# Nanobody variants against a DUF3024 domain-containing protein

Target, a DUF3024 domain-containing protein from Gammaproteobacteria: MSQYTFPVTPQLNAISEFLSEAHARIQQNFTTINPVVGINQQMRASGIPADVITIDCLTSNRRILIILHDSTPDVARYQFGKRDRDPEKAYREIALNALTADQLYQWMGEYFSE

Starting nanobody, numbered sequentially along the chain: QVQLVESGGGSVQPGGSLRLSCVVSGYGFYIILLGWFRQVPGKGLEWVSGILGDGSSTYYADSVKGRFTISQDNAKNTVYLQMNSLKPEDTAMYYCAAFVLIRSRFRFLDYWGKGTQVTVSS

All structures and effects described here were computed, and none rests on a binding measurement.

## Candidate 1: Y30V

Y30V, in CDR1, was predicted to destabilize the complex relative to the starting nanobody, which served as the reference. The binder's Y30 had hydrogen-bonded to target Q79 and rested against D86 and P87. Valine is much shorter and may have been unable to reach them, but the variant could not be placed reliably on the target.

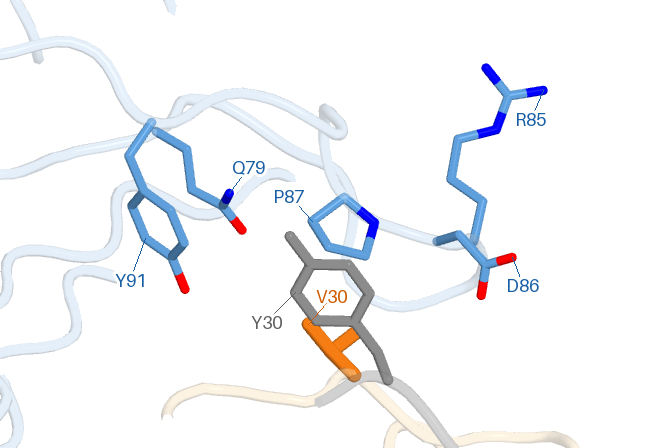
Y30V near target Q79, R85, D86, P87 and Y91, with the old side chain in gray, the new one in orange and target residues in blue. In every panel, a dashed line is a polar contact in that particular model; the text counts only contacts that most of the models share.

## Candidate 2: L33N

Replacing CDR1 residue L33 with asparagine was expected to hurt badly. The leucine had lain against target M43, a pairing of nonpolar side chains. No trustworthy binding geometry emerged for the variant. A small polar amide was probably a poor partner for the methionine.

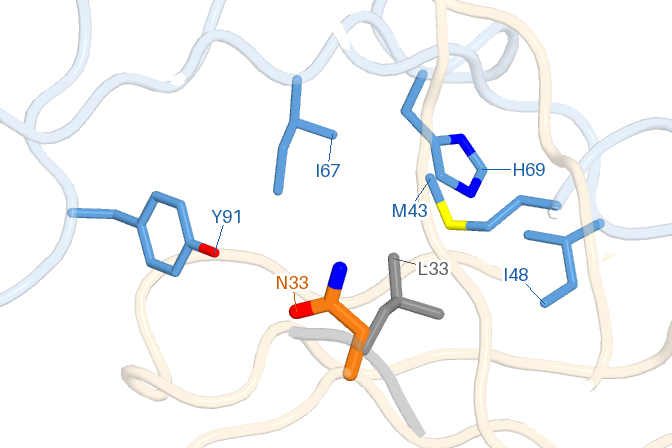
L33N, laid onto the earlier design's pose, with target M43, I48, I67, H69 and Y91.

## Candidate 3: L109G

L109G, in CDR3, was predicted to leave stability about the same. Leucine had only grazed target Q42, and glycine did likewise, suggesting that this side chain contributed little to the interface. The reference stayed as it was.

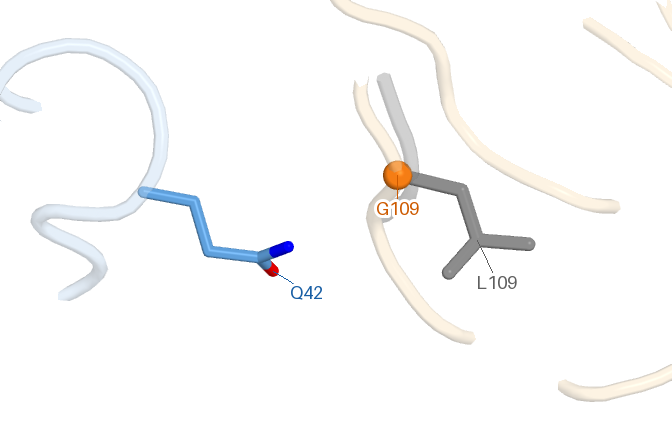
L109G beside target Q42.

## Candidate 4: D54G

The CDR2 change D54G was expected to hurt. The binder's D54 had sat against target A90 and Y91 and formed a hydrogen bond with the Y91 backbone. Glycine has no side chain to offer there and also loosens a loop. Either might have mattered, though the variant's position on the target was uncertain.

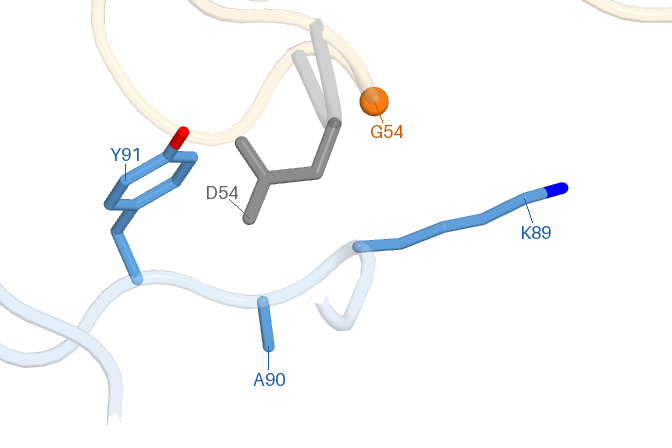
D54G with target K89, A90 and Y91.

## Candidate 5: F29L/L101P

Together, F29L in CDR1 and L101P in CDR3 were predicted to destabilize the complex severely. F29 had made only glancing contact with target D86, as had L101 with R63 and R83, so these contacts did not explain the loss. The variant had no dependable pose. Proline may have distorted CDR3, but neither change was tested alone.

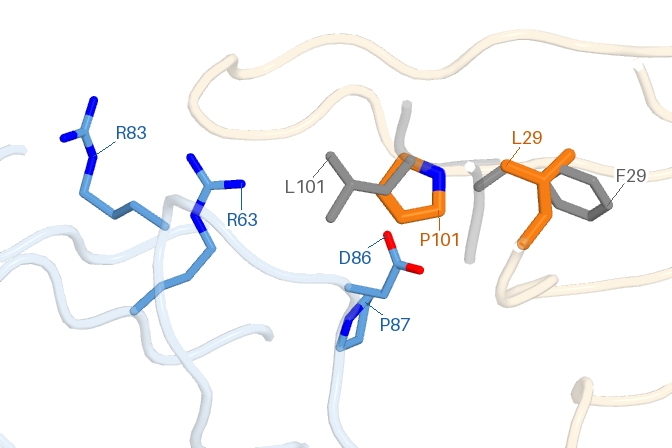
F29L/L101P with target R63, R83, D86 and P87.

## Candidate 6: Y30F

Y30F was expected to hurt. Phenylalanine preserved the ring that had met target D86 and P87 but lacked the hydroxyl available to Q79. With no reliable placement for the variant, however, the loss could not be pinned on that hydrogen bond.

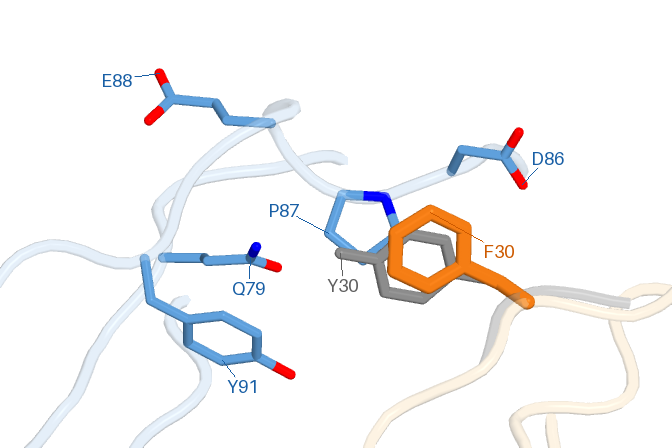
Y30F with target Q79, D86, P87, E88 and Y91.

## Candidate 7: L33Y

L33Y was predicted to stabilize the complex. Where leucine had touched only target M43, tyrosine also reached I48 and H69 and hydrogen-bonded to H69. Binder framework residue F37 lost contact with target S46. The larger side chain seemed to cover more of this mostly nonpolar patch, and the candidate became the reference.

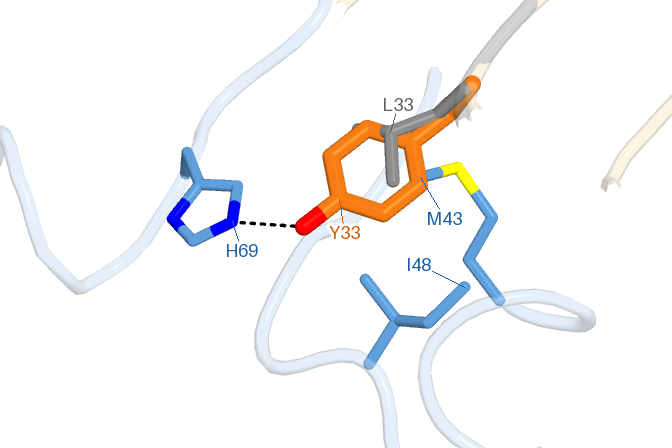
L33Y with target M43, I48 and H69.

## Candidate 8: F108L

The CDR3 change F108L was expected to help. Phenylalanine had leaned on target T54 and L65, whereas leucine settled against N40, Q42 and M43, keeping the backbone hydrogen bond to Q42. Elsewhere, binder I32 gained contact with target V52, W47 with G47, and F99 with S46. Binder Y33 lost its hold on H69, hydrogen bond included, and F37 left G47.

The smaller, more flexible side chain may have let the binder seat better around the target helix carrying Q42 and M43. The reference now contained L33Y/F108L.

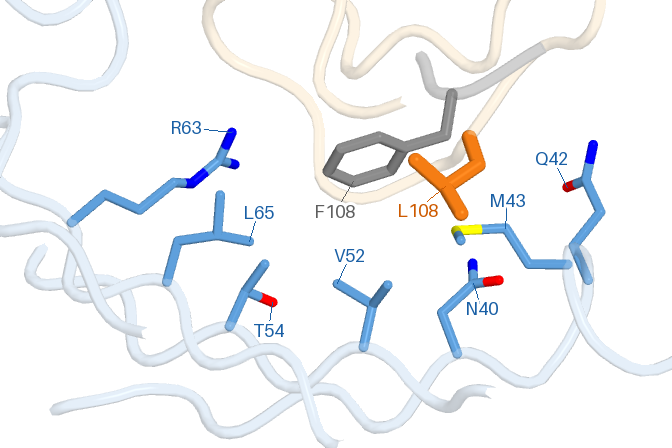
F108L with target N40, Q42, M43, V52, T54, R63 and L65.

## Candidate 9: Y30R

Y30R was predicted to make little difference and was not kept. In this reference, Y30 hydrogen-bonded to target Q79 and Y91 and touched P87, while arginine lay against D86 instead. Binder Y33 regained its hydrogen bond to H69 and Y59 contacted T72, but I32 left target V52 and L101 left T54. Gains and losses may have balanced, and the tyrosine's hydrogen bonds appeared dispensable here.

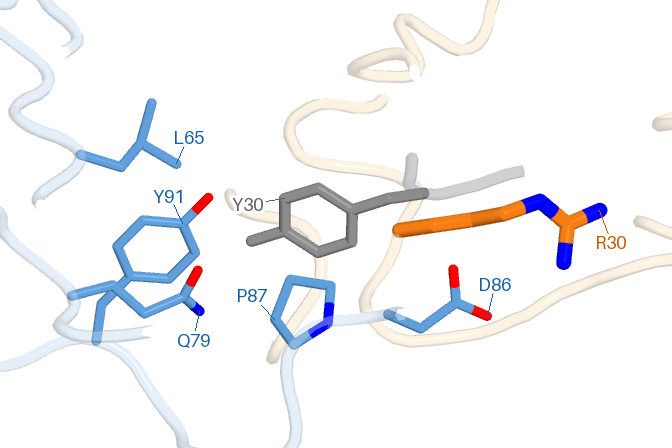
Y30R with target L65, Q79, D86, P87 and Y91.

## Candidate 10: Y33F/S57P

A large destabilization was predicted for Y33F combined with the CDR2 change S57P. Phenylalanine kept the contacts with target M43 and I48, and proline pressed against R77, which serine had only brushed in this reference. Binder W47 lost target H69, L101 lost T54, and S104 lost its backbone hydrogen bond to R83. The missing hydroxyl or a proline-strained CDR2 could have been responsible, and the pairing left this unresolved.

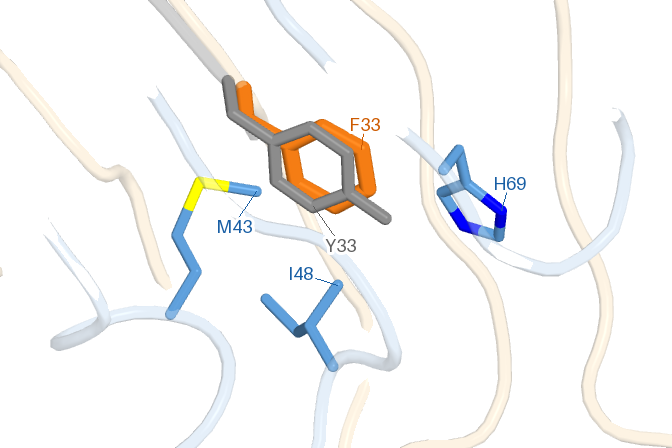
Y33F with target M43, I48 and H69.

## Candidate 11: F99H

F99H, in CDR3, was expected to hurt considerably. Phenylalanine had spanned target M43, S46 and I48, but histidine retained only M43. Binder Y33 recovered its contact and hydrogen bond with H69, and F37 returned to G47, while I32, W47 and L101 lost target V52, G47 and T54, respectively. The smaller, more polar ring was probably a poor cover for this hydrophobic surface.

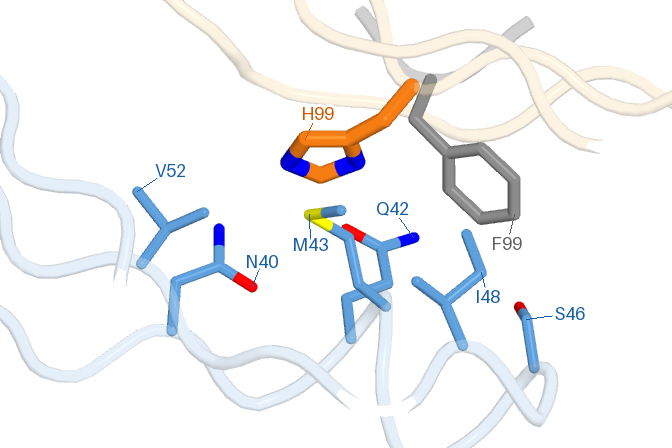
F99H with target N40, Q42, M43, S46, I48 and V52.

## Candidate 12: Y33H

Histidine in place of Y33 was predicted to destabilize the complex sharply. It still touched target M43 and I48. Binder Y30 gained packing against Y91, while I32 lost V52 and L101 lost T54. These shifts hardly accounted for so large an effect. As with asparagine, burying a smaller polar group beside methionine and isoleucine may have been costly.

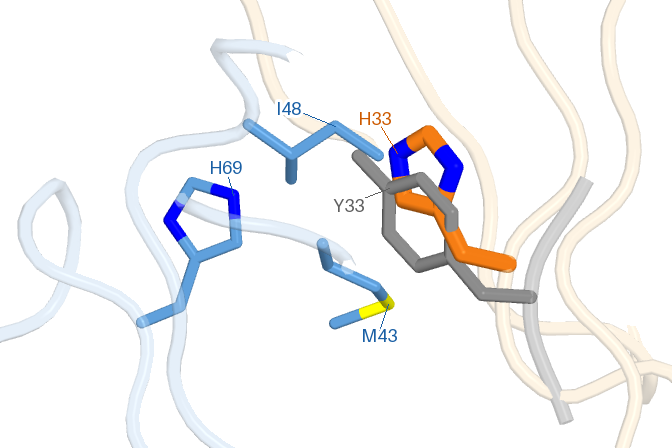
Y33H with target M43, I48 and H69.

## Candidate 13: R105T/F106G

The neighboring CDR3 changes R105T/F106G were expected to help. R105 had made a backbone hydrogen bond to target R63, and F106 had rested on G38 and T54. Their replacements only skimmed the target, T105 near D56 and R63, and G106 near N40, T54 and R63. Binder R103 took over the backbone hydrogen bond to R63. Meanwhile W47 lost target G47, L101 lost T54, and S104 lost a backbone-to-backbone hydrogen bond with R83.

The thinner contacts did not explain the gain. Removing a positive charge near target arginines, or giving the loop a flexible glycine, might have contributed, but neither change could be credited alone. Both joined L33Y/F108L in the reference.

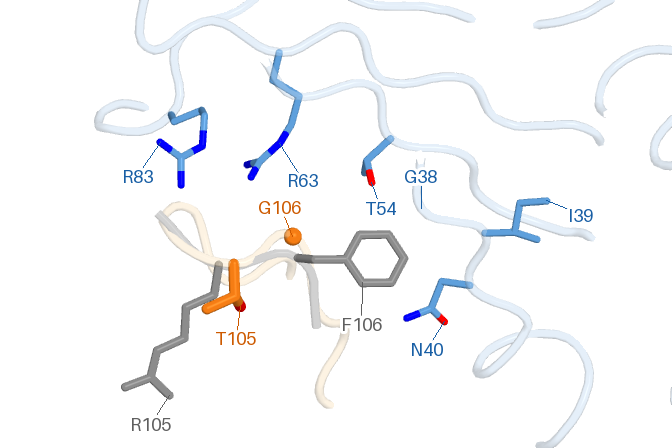
R105T/F106G with target G38, I39, N40, T54, R63 and R83.

## Candidate 14: R103K

R103K, in CDR3, was predicted to destabilize the complex. Lysine kept the salt bridge to target D86 and the contact with R85, and it added D84, but the backbone hydrogen bond to R63 disappeared. Positive charge alone thus seemed insufficient. Arginine's longer reach and flat guanidinium group may have held the loop in a better position.

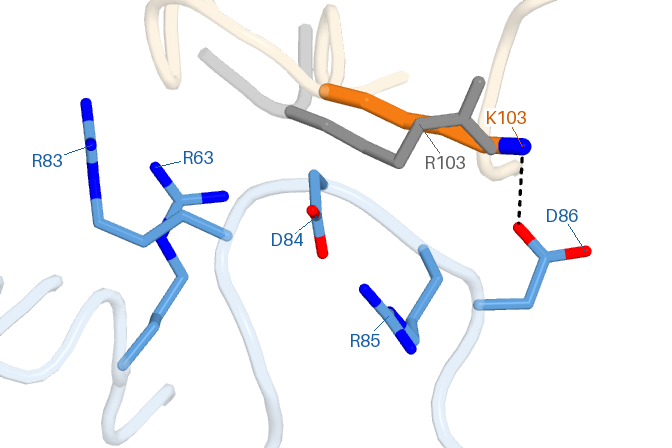
R103K with target R63, R83, D84, R85 and D86.

## Candidate 15: Y30F

Applied to the current reference, Y30F was expected neither to help nor to hurt appreciably. The hydrogen bond to target Q79 and the contact with D86 were lost, while the ring stayed on P87 and reached L65. The same change had been unfavorable in the starting nanobody, so the intervening changes may have reduced the dependence on this position. The reference kept Y30.

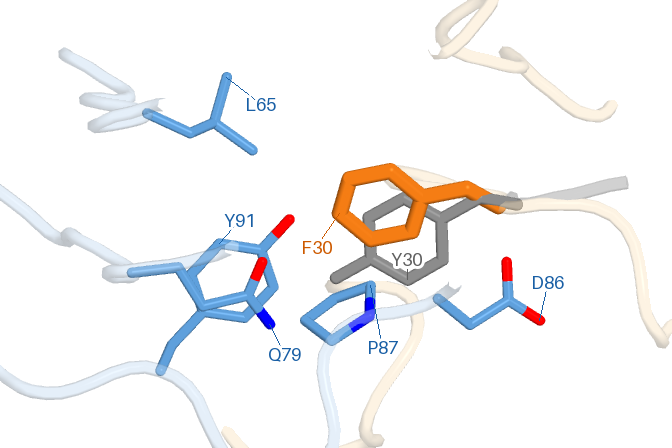
Y30F with target L65, Q79, D86, P87 and Y91.

## Candidate 16: L101Y

L101Y was expected to hurt. Leucine had nestled against target R63, whereas tyrosine hydrogen-bonded to the backbone of K82. Binder I32 and G106 gained backbone hydrogen bonds to target Y91 and R63, respectively. However, R103 lost its own bond to R63, and L108 came away from Q42 and M43. The bulkier ring may have shifted CDR3 at a cost that the new hydrogen bonds did not repay.

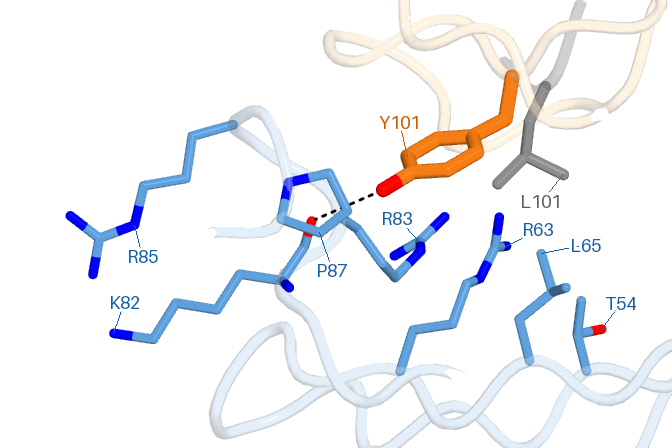
L101Y with target T54, R63, L65, K82, R83, R85 and P87.

## Candidate 17: I31T/R103K

The prediction for I31T/R103K was a less stable complex. CDR1 position 31 made no consistent target contact with either side chain. K103 again kept target R85 and the D86 salt bridge, added D84, and lacked the backbone hydrogen bond to R63. Binder I32 gained L65, and L108 lost M43. Since R103K had been unfavorable alone, it could account for the result, and I31T brought no evident rescue.

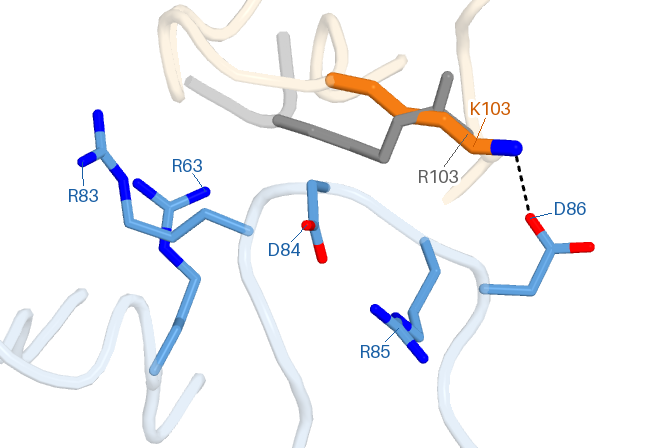
R103K with target R63, R83, D84, R85 and D86.

## The final design and what the target favors

The best design was candidate 13, carrying L33Y/R105T/F106G/F108L. It was predicted to form a far more stable complex than the starting nanobody, with a confidently modelled interface.

Final sequence: QVQLVESGGGSVQPGGSLRLSCVVSGYGFYIIYLGWFRQVPGKGLEWVSGILGDGSSTYYADSVKGRFTISQDNAKNTVYLQMNSLKPEDTAMYYCAAFVLIRSTGRLLDYWGKGTQVTVSS

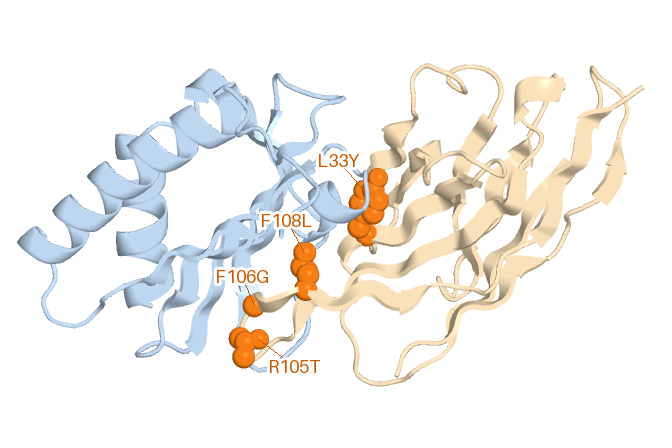
The final complex, with the target in pale blue, the binder in pale orange and side chains that differ from the start as orange spheres.

The predictions favored hydrophobic coverage of target M43 and I48, supplied by tyrosine at binder position 33 and phenylalanine at 99. Leucine was preferred to phenylalanine at 108, ending up against target N40, Q42, M43 and V52. Around this core, binder F37 and W47 met I48, I32 met V52, and D110 hydrogen-bonded to Q42, although those positions were never varied.

Beyond the core, the predictions favored arginine at binder position 103, which bridged to target D86 and made a backbone hydrogen bond to R63, and aspartate at 54, which bonded to the Y91 backbone. Leucine suited 101, and the small threonine and glycine pair suited 105 and 106. Tyrosine was a sound choice at 30, although arginine and phenylalanine were tolerated in later backgrounds, and 109 showed little need for a side chain.

The changes to avoid, according to the predictions, were asparagine or histidine at 33, histidine at 99, glycine at 54, tyrosine at 101, lysine at 103 and, at least in the starting background, valine or phenylalanine at 30. Prolines at 57 and 101 also warranted caution, though each was tested only alongside another change.